The target is the bacterial damage-inducible protein DinB.

Target sequence: MTTANVTTENFITPETLLKHWQGHRGLTRRVIEAFPEKDLFEYSIGGMRTFAQIAMEIVDLTGPGAKGLATGDWGSGNLPHLSGVGMPVTKASLLEIWDDTTEQLNNYLPQITDYQKEIKAFGMYPGTVLSSLLYFIDNEIHHRGQGYVYLRGLGIEPPAFWDRA

Starting nanobody binder, numbered sequentially along its chain: EVQLVESGGGLVQPGRSLTLSCAASGFTVIGIEDGWYRQAPGKQRELVAAIWGFFTYYADSVKGRFTISRDNAKNSIYLQMNSLRPEDTALYYCAALREGTDRYYWGQGTQVTVSS

Modelled complex:
């Protein structure tokens, strides 16, 4: 006889959640691809960061974030969005880092077993595993939206916002 | 309003130590990228050390000699500078990335001078 209660029932599986996030990442990847090389690293609006810098924050929250959610090990050492060290200087190298991060997400997200566990993401953000994971996804979606505005400012039509299979 | 106030600079001899402090008001430093930058005369401002959660960064020129730390209860960031060299002479700035606006805020700076 199972003793599971209603608060432990899942309406979404880890596999479905991984597919959901990877769909968003595929769309963000296409936004990166749509930038002219120079503008990716130099263009911004209103004193905000370039889209290359924004993309690296997403990378740093996704790879190390998924590892932390799955293992409790948030890491230490260098994060390029923090230091500038290890920042890519070409679109090709940014996309390579992006794809490595996709692989890290594939590896770690399926290892999460307790979405209700209380954590402090990166030693900074208290919440549950679930709320922190949702924050990382929301962060990517938000910042991809900034990329859409940047592309429009450059006169470039962004990918359709719903096209993320 | 958001303010960052640096203190602890001064004139010291080579090989000595200083501790810089940065007090924030108008926002908390928790959940924010915080860093120490310096600008020597005629040079561009450079990142010296940064802290974000469990992560720290140090420029190669200061690694092993400088230590960044944060005291969340005091809403303050510190830079412990050991084994100071004449080339560490600069105006030192505290900076923080304010959540929600994607924008850095800067203090006024505190002068560090290392000379005999």

All structures and outcomes here are computed with a structural model, so they are plausible predictions that no measurement has confirmed.

## Variant 1

In the binder's CDR2, Ile51 only grazes target Leu82, and Thr56 has no steady contact. Quick sanity check on I51F with T56E: predicted gain, loss, or wash?

Prediction: A large loss against the starting design, which remains the working design. The model cannot place the variant confidently on the target, and the sparse original contacts do not explain why.

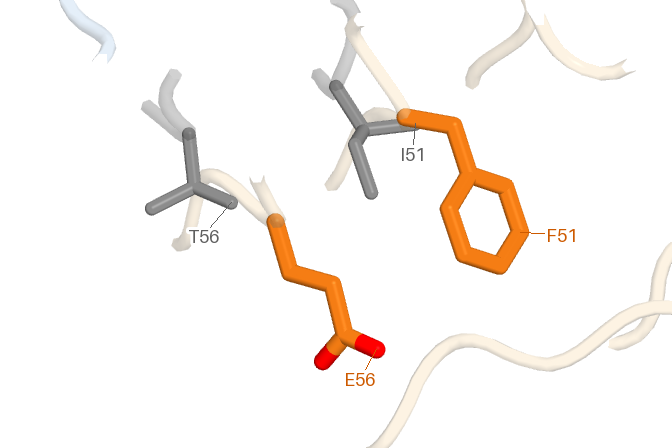
I51F and T56E, with old side chains in gray and new ones in orange; target residues, blue in close-ups, are too distant to appear here. Only one of the repeated predictions is pictured each time, with dashes for its possible hydrogen bonds; a bond that most other predictions lack is treated as absent in the text.

## Variant 2

Binder Glu33, in CDR1, hydrogen-bonds to target His81 and rests against Leu82. Binder Gly53, in CDR2, brushes target Phe122 and Met124. True or false: compared with the working design, E33Q with G53L changes predicted binding very little.

Prediction: False; binding deteriorates sharply, and no reliable complex emerges. Removing a charge or adding bulk could each be responsible, but this pair cannot separate the two.

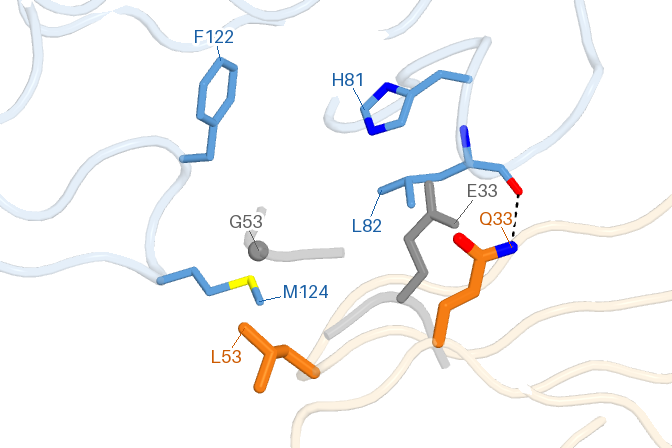
E33Q and G53L beside target His81, Leu82, Phe122 and Met124.

## Variant 3

Gly100, in the binder's CDR3, makes no lasting contact with the target. True or false: G100S strengthens predicted binding.

Prediction: True, binding improves, and G100S joins the working design. Ser100 has no steady contact either, so direct interactions do not explain the gain. Serine allows less backbone freedom than glycine and may steady the loop.

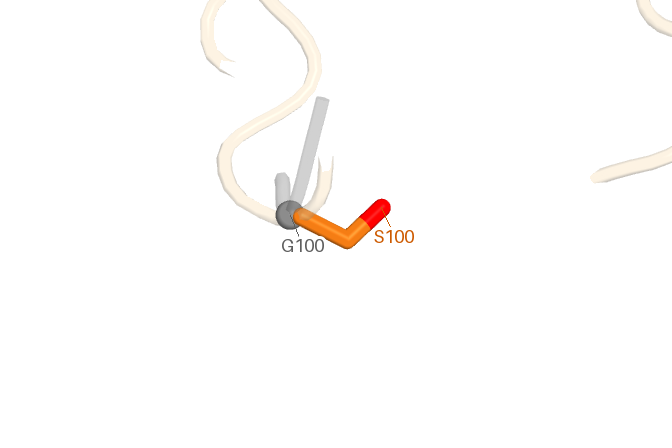
G100S, with no target residue near enough to draw.

## Variant 4

Binder Phe54, in CDR2, lies against target Trp74, Phe122 and Gly123 and shares a backbone hydrogen bond with Phe122. Is predicted binding gained or reduced with F54I?

Prediction: Neither; it is about the same, and the working design keeps Phe54. Ile54 retains the bond and packing with target Phe122 but loses Trp74 and Gly123. A new hydrogen bond from the backbone of binder Gly31 to target Tyr125 may offset that loss.

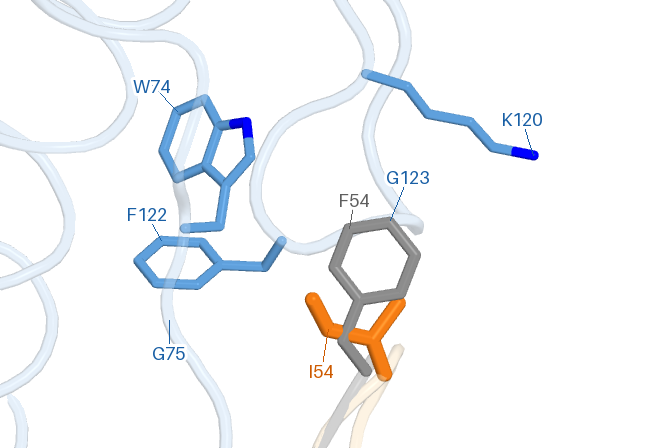
F54I among target Trp74, Gly75, Lys120, Phe122 and Gly123.

## Variant 5

In the binder's CDR2, Trp52 touches target Leu61, Leu79, His81, Leu82, Phe122 and Met124. Binder Phe55 covers target Trp74 through Gly77, Leu79 and Phe122. In CDR3, Asp102 meets target Met48, forms a salt bridge with Arg49 and hydrogen-bonds to Gln146. What's the likely effect of W52V, F55Q and D102I together?

Prediction: Likely a large loss in binding, with no dependable bound structure. Removing two broad aromatic surfaces and a charge pair probably strips away much of the interface, though each mutation's share is unknown.

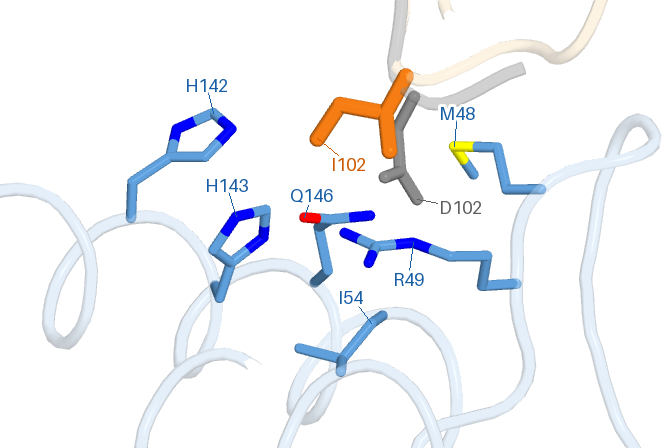
D102I laid onto the earlier design's pose, near target Met48, Arg49 and Gln146.

## Variant 6

The binder's Phe54 and Phe55 both press on target Trp74 and Phe122, while its Leu97, in CDR3, leans on target Arg49. Quick sanity check on F54M, F55M and L97D: predicted gain, loss, or wash?

Prediction: A large loss. The model finds no convincing way to seat this binder. Flexible methionines may replace the rings poorly, and any attraction between the new aspartate and target Arg49 appears insufficient to compensate.

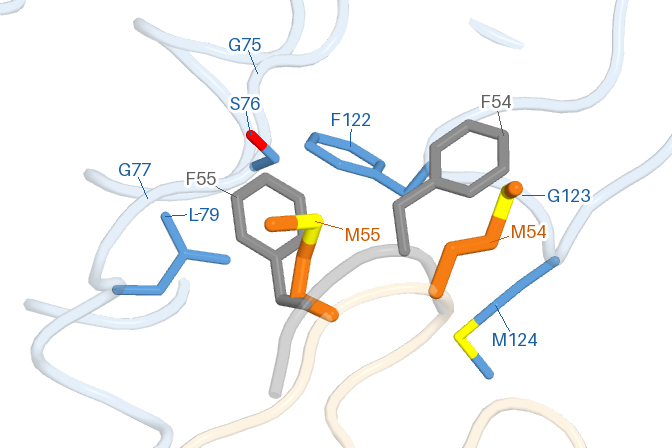
F54M and F55M overlaid on the earlier design's pose, near target Gly75 through Gly77, Leu79 and Phe122.

## Variant 7

Binder Gly53 lightly touches target Phe122 and Met124, next to where binder Phe54 and Phe55 meet target Trp74 and Phe122. True or false: compared with the working design, combining G53Q, F54V and F55Y changes modelled binding very little.

Prediction: False; binding deteriorates greatly, and the bound arrangement is uncertain. Added polar groups and a smaller side chain at position 54 may together suit this largely nonpolar patch badly.

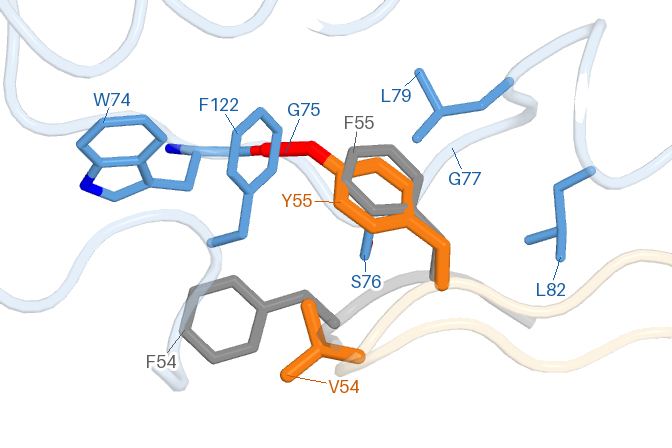
F54V and F55Y near target Trp74, Leu79, Leu82 and Phe122.

## Variant 8

Binder Glu33 contacts target His81 and Leu82 but sits near the like charge of target Glu57. Binder Ile51 skims target Leu82, and binder Leu97 rests on target Arg49. True or false: E33P, I51L and L97Y together strengthen predicted binding.

Prediction: False; binding gets much weaker, leaving no trustworthy complex to inspect. Proline may distort CDR1, or tyrosine may crowd target Arg49, outweighing any relief of charge repulsion.

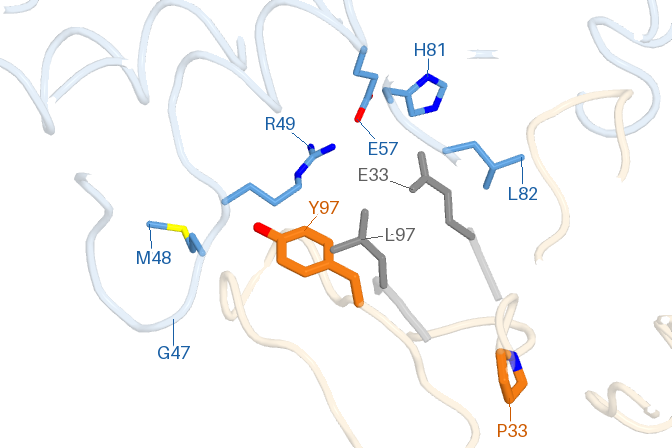
E33P and L97Y laid onto the earlier design's pose, with target Arg49, Glu57, His81 and Leu82.

## Variant 9

Binder Phe55 spans target Trp74 through Gly77, Leu79 and Phe122. Binder Arg103, in CDR3, hydrogen-bonds to the backbone of target Gly46. Is predicted binding gained or reduced with F55L and R103S?

Prediction: Greatly reduced, and the binder's placement becomes unreliable. Leucine may cover the glycine-rich target loop less well than a flat ring, and serine may be too short to reach the target backbone.

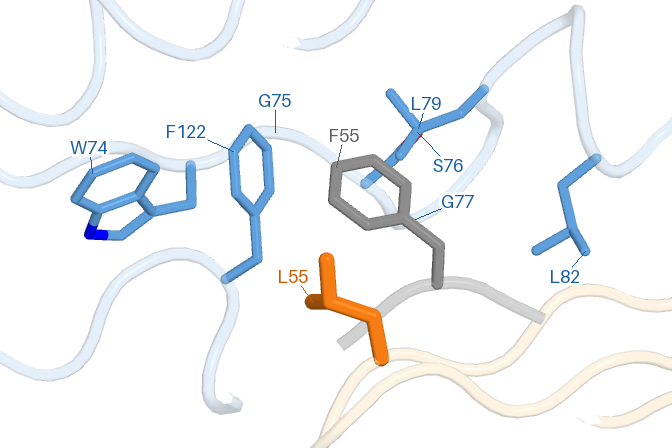
F55L with target Trp74 through Gly77, Leu79, Leu82 and Phe122.

## Variant 10

Binder Trp52 sits among target residues including Leu61, Leu79 and His81. Binder Tyr57, also in CDR2, touches target Ser83 and Val85, and binder Leu97 meets target Arg49. What's the likely effect of W52Y, Y57W and L97I?

Prediction: Likely a large loss in binding, with no well-defined complex. Each mutation keeps its residue aromatic or aliphatic, which suggests that exact size and shape matter at one or more of these positions.

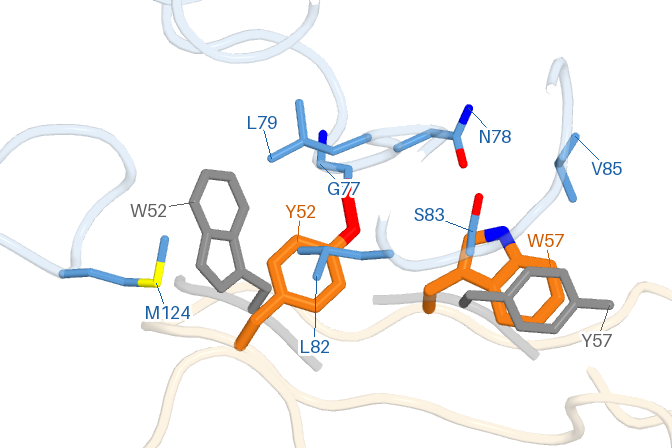
W52Y and Y57W near target Leu79, Leu82, Ser83, Val85 and Met124.

## Variant 11

Tyr104, in the binder's CDR3, makes only glancing contact with target Gly47 and Arg49. Quick sanity check on Y104L: predicted gain, loss, or wash?

Prediction: Loss, so Tyr104 stays. Leu104 grazes only target Gly47, and binder Trp52 loses its contact with target His81. The tyrosine may help shape the binding surface despite touching little itself.

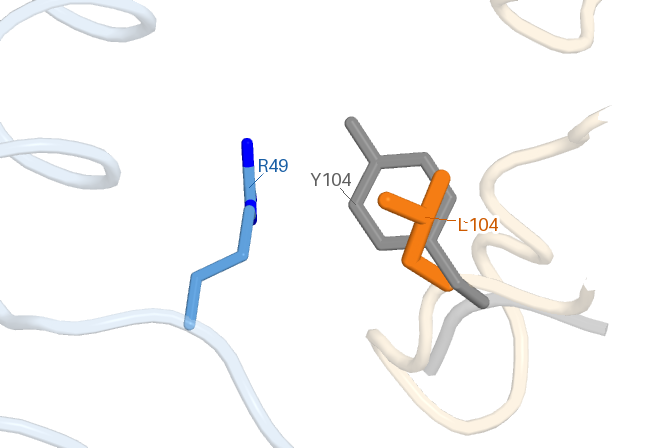
Y104L beside target Arg49.

## Variant 12

Binder Gly53, with no side chain, just reaches target Phe122 and Met124. True or false: compared with the working design, G53L alone changes predicted binding very little.

Prediction: False; binding deteriorates severely, and the model settles on no credible complex. With the surrounding binder residues as they are, the loop may lack room for leucine or depend on glycine's flexibility.

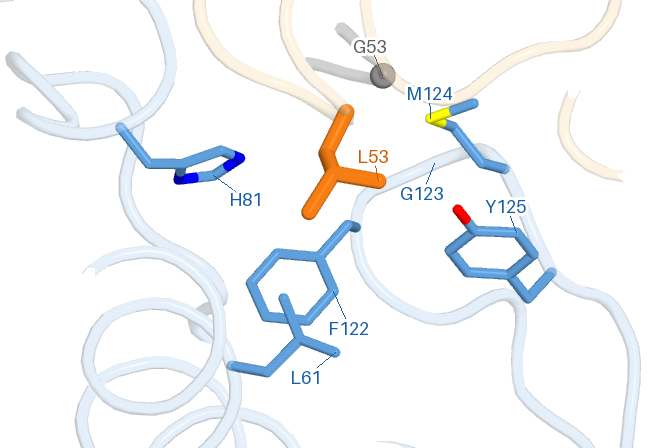
G53L overlaid on the earlier design's pose, near target Phe122, Met124 and Tyr125.

## Variant 13

Binder Gly53 brushes target Phe122 and Met124. Binder Phe54 contacts target Trp74, Phe122 and Gly123, while Arg98 in CDR3 has no steady target partner. True or false: G53L, F54I and R98V together strengthen predicted binding.

Prediction: True, binding improves greatly, and all three enter the working design. Leu53 nestles against target Phe122, Met124 and Tyr125. Binder Ile54 touches target Trp74 and Phe122, without the earlier backbone hydrogen bond. Binder Trp52 trades target Phe122 and Met124 for Asp60, and binder Phe55 reaches target Pro64.

Alone, G53L is predicted to be very harmful and F54I about neutral. The smaller neighbor at position 54, an indirect effect of Val98, or both may let leucine fit this hydrophobic patch.

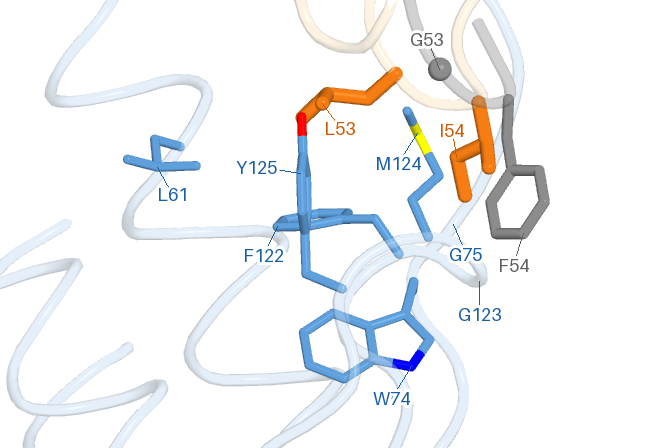
G53L and F54I with target Trp74, Phe122, Met124 and Tyr125.

## Variant 14

In the new working design, binder Glu33 simply rests against target Leu82. Is predicted binding gained or reduced with E33Q?

Prediction: Reduced, and the mutation is dropped. Gln33 still touches target Leu82, and binder Arg103 gains target Gly47. However, binder Thr56 loses backbone hydrogen bonds to target Gly77 and Asn78, and binder Phe55 parts from Gly77. The cost may come from this loosening of CDR2.

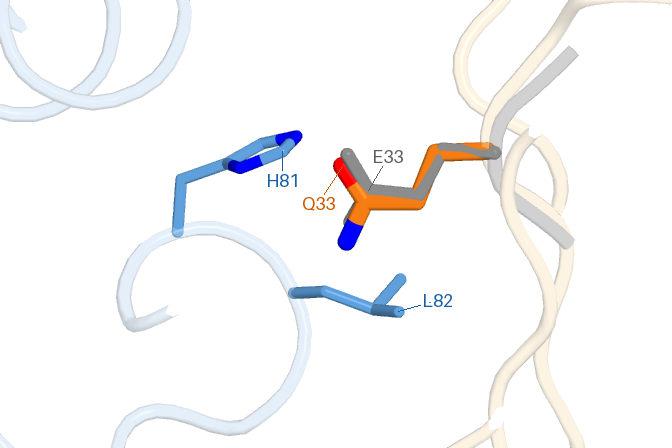
E33Q beside target His81 and Leu82.

## Variant 15

Binder Glu33 touches target Leu82, while its CDR1 neighbor Asp34 has no consistent target contact. What's the likely effect of E33L with D34M?

Prediction: Likely a gain in binding, and both mutations are carried forward. Leu33 lies against target His81 and Leu82, while binder Met34 has no steady contact. Binder Tyr57 gains target Leu82, binder Arg103 gains target Gly47, and binder Asp102 adds a backbone hydrogen bond with target Arg49. Meanwhile, binder Trp52 loses target Leu82, and binder Phe55 and Thr56 lose target Gly77.

Leucine plausibly suits the histidine ring and leucine side chain it faces, but an indirect contribution from Met34 cannot be excluded.

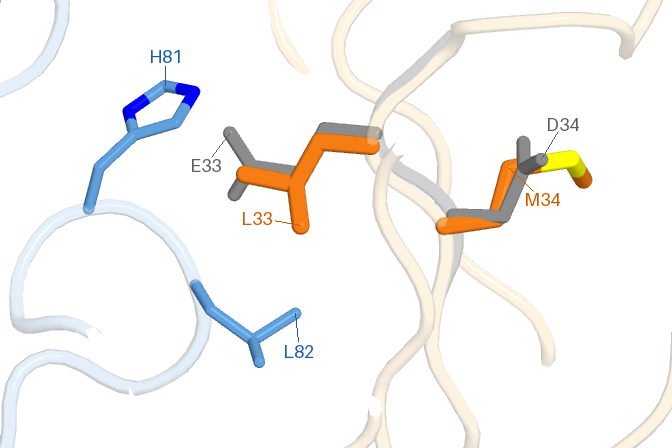
E33L and D34M with target His81 and Leu82.

## Variant 16

Binder Leu33 contacts target His81 and Leu82. Binder Asp102 holds target Arg49 through a salt bridge and hydrogen bonds, and also engages Met48 and Gln146. Quick sanity check on L33Y with D102E: predicted gain, loss, or wash?

Prediction: A large loss. Tyr33 touches target Leu82 and hydrogen-bonds to its backbone but leaves His81. Binder Glu102 keeps target Met48 and Gln146 yet loses every link to Arg49. Binder Arg103 exchanges packing with target Met48 for a hydrogen bond to the Gly46 backbone. Glutamate's extra length probably spoils the fit with Arg49, although the tyrosine may also contribute.

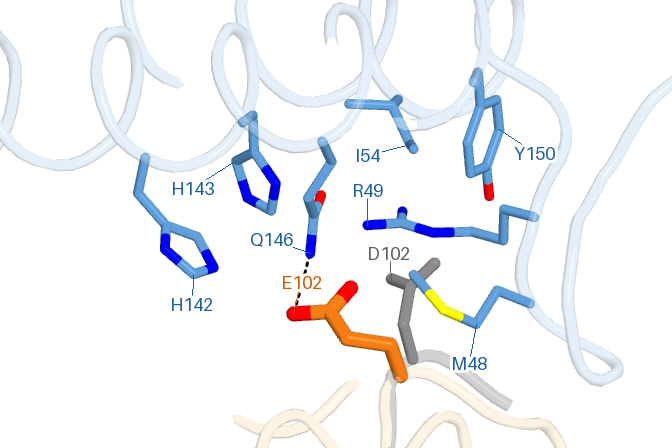
D102E among target Met48, Arg49, Gln146 and Tyr150.

## Variant 17

In the binder's CDR1, Val29 has no stable target contact, and Leu33 sits against target His81 and Leu82. True or false: compared with the working design, V29I with L33Q changes predicted binding very little.

Prediction: False; binding deteriorates, and neither mutation is kept. Ile29 makes no steady contact, while Gln33 touches target Leu82 and hydrogen-bonds to the His81 backbone. Binder Gly31 gains a hydrogen bond to target Tyr125, and binder Trp52 regains target Leu82. However, binder Ile30 loses target Met124, and binder Tyr57 loses target Asn78 and Leu82. The new hydrogen bonds apparently do not repay the lost packing.

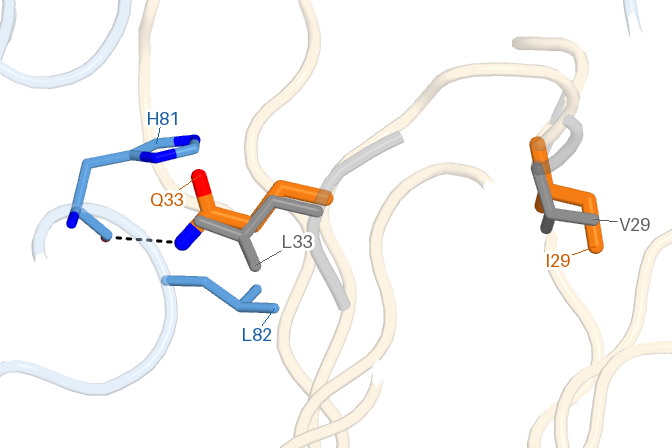
V29I and L33Q with target His81 and Leu82.

## What the predictions favor

Variant 15 is the best overall, with predicted binding far better than the start. It carries E33L, D34M, G53L, F54I, R98V and G100S.

Final sequence: EVQLVESGGGLVQPGRSLTLSCAASGFTVIGILMGWYRQAPGKQRELVAAIWLIFTYYADSVKGRFTISRDNAKNSIYLQMNSLRPEDTALYYCAALVESTDRYYWGQGTQVTVSS

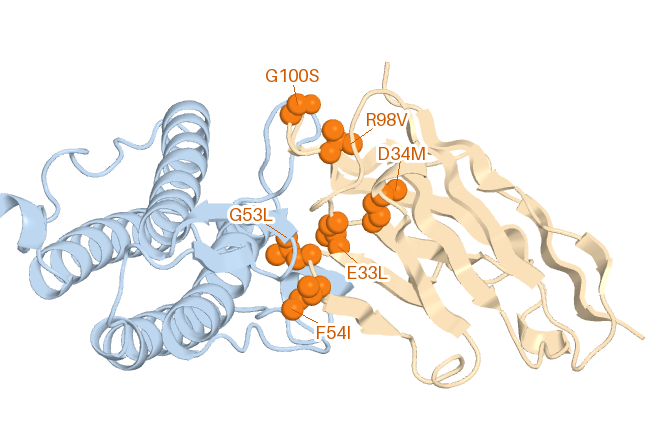
The whole final complex, with the target pale blue, the binder pale orange and side chains that differ from the start as orange spheres.

The predictions favor a hydrophobic CDR2. Binder Trp52 sits by target Leu61, Leu79 and His81, binder Phe55 by target Pro64, Gly75 and Ser76, and binder Tyr57 by target Leu82, Ser83 and Val85. Every variant replacing any of these rings fares far worse, though none isolates a single one. Aliphatic Leu53 and Ile54 cover target Trp74, Phe122 and Met124, a pairing tested only alongside binder Val98.

In CDR1, the model favors nonpolar Leu33 against target His81 and Leu82, accompanied by binder Met34. In CDR3, it favors short, acidic Asp102 at target Arg49 and Gln146, with binder Leu97 and Arg103 packing nearby. Binder Ser100 and Tyr104 are preferred despite little or no direct contact.

The predictions argue against glutamine at binder position 33, leucine at 53 without its companion mutations and, less certainly, replacing the rings at 52, 55 and 57 or lengthening the acid at 102.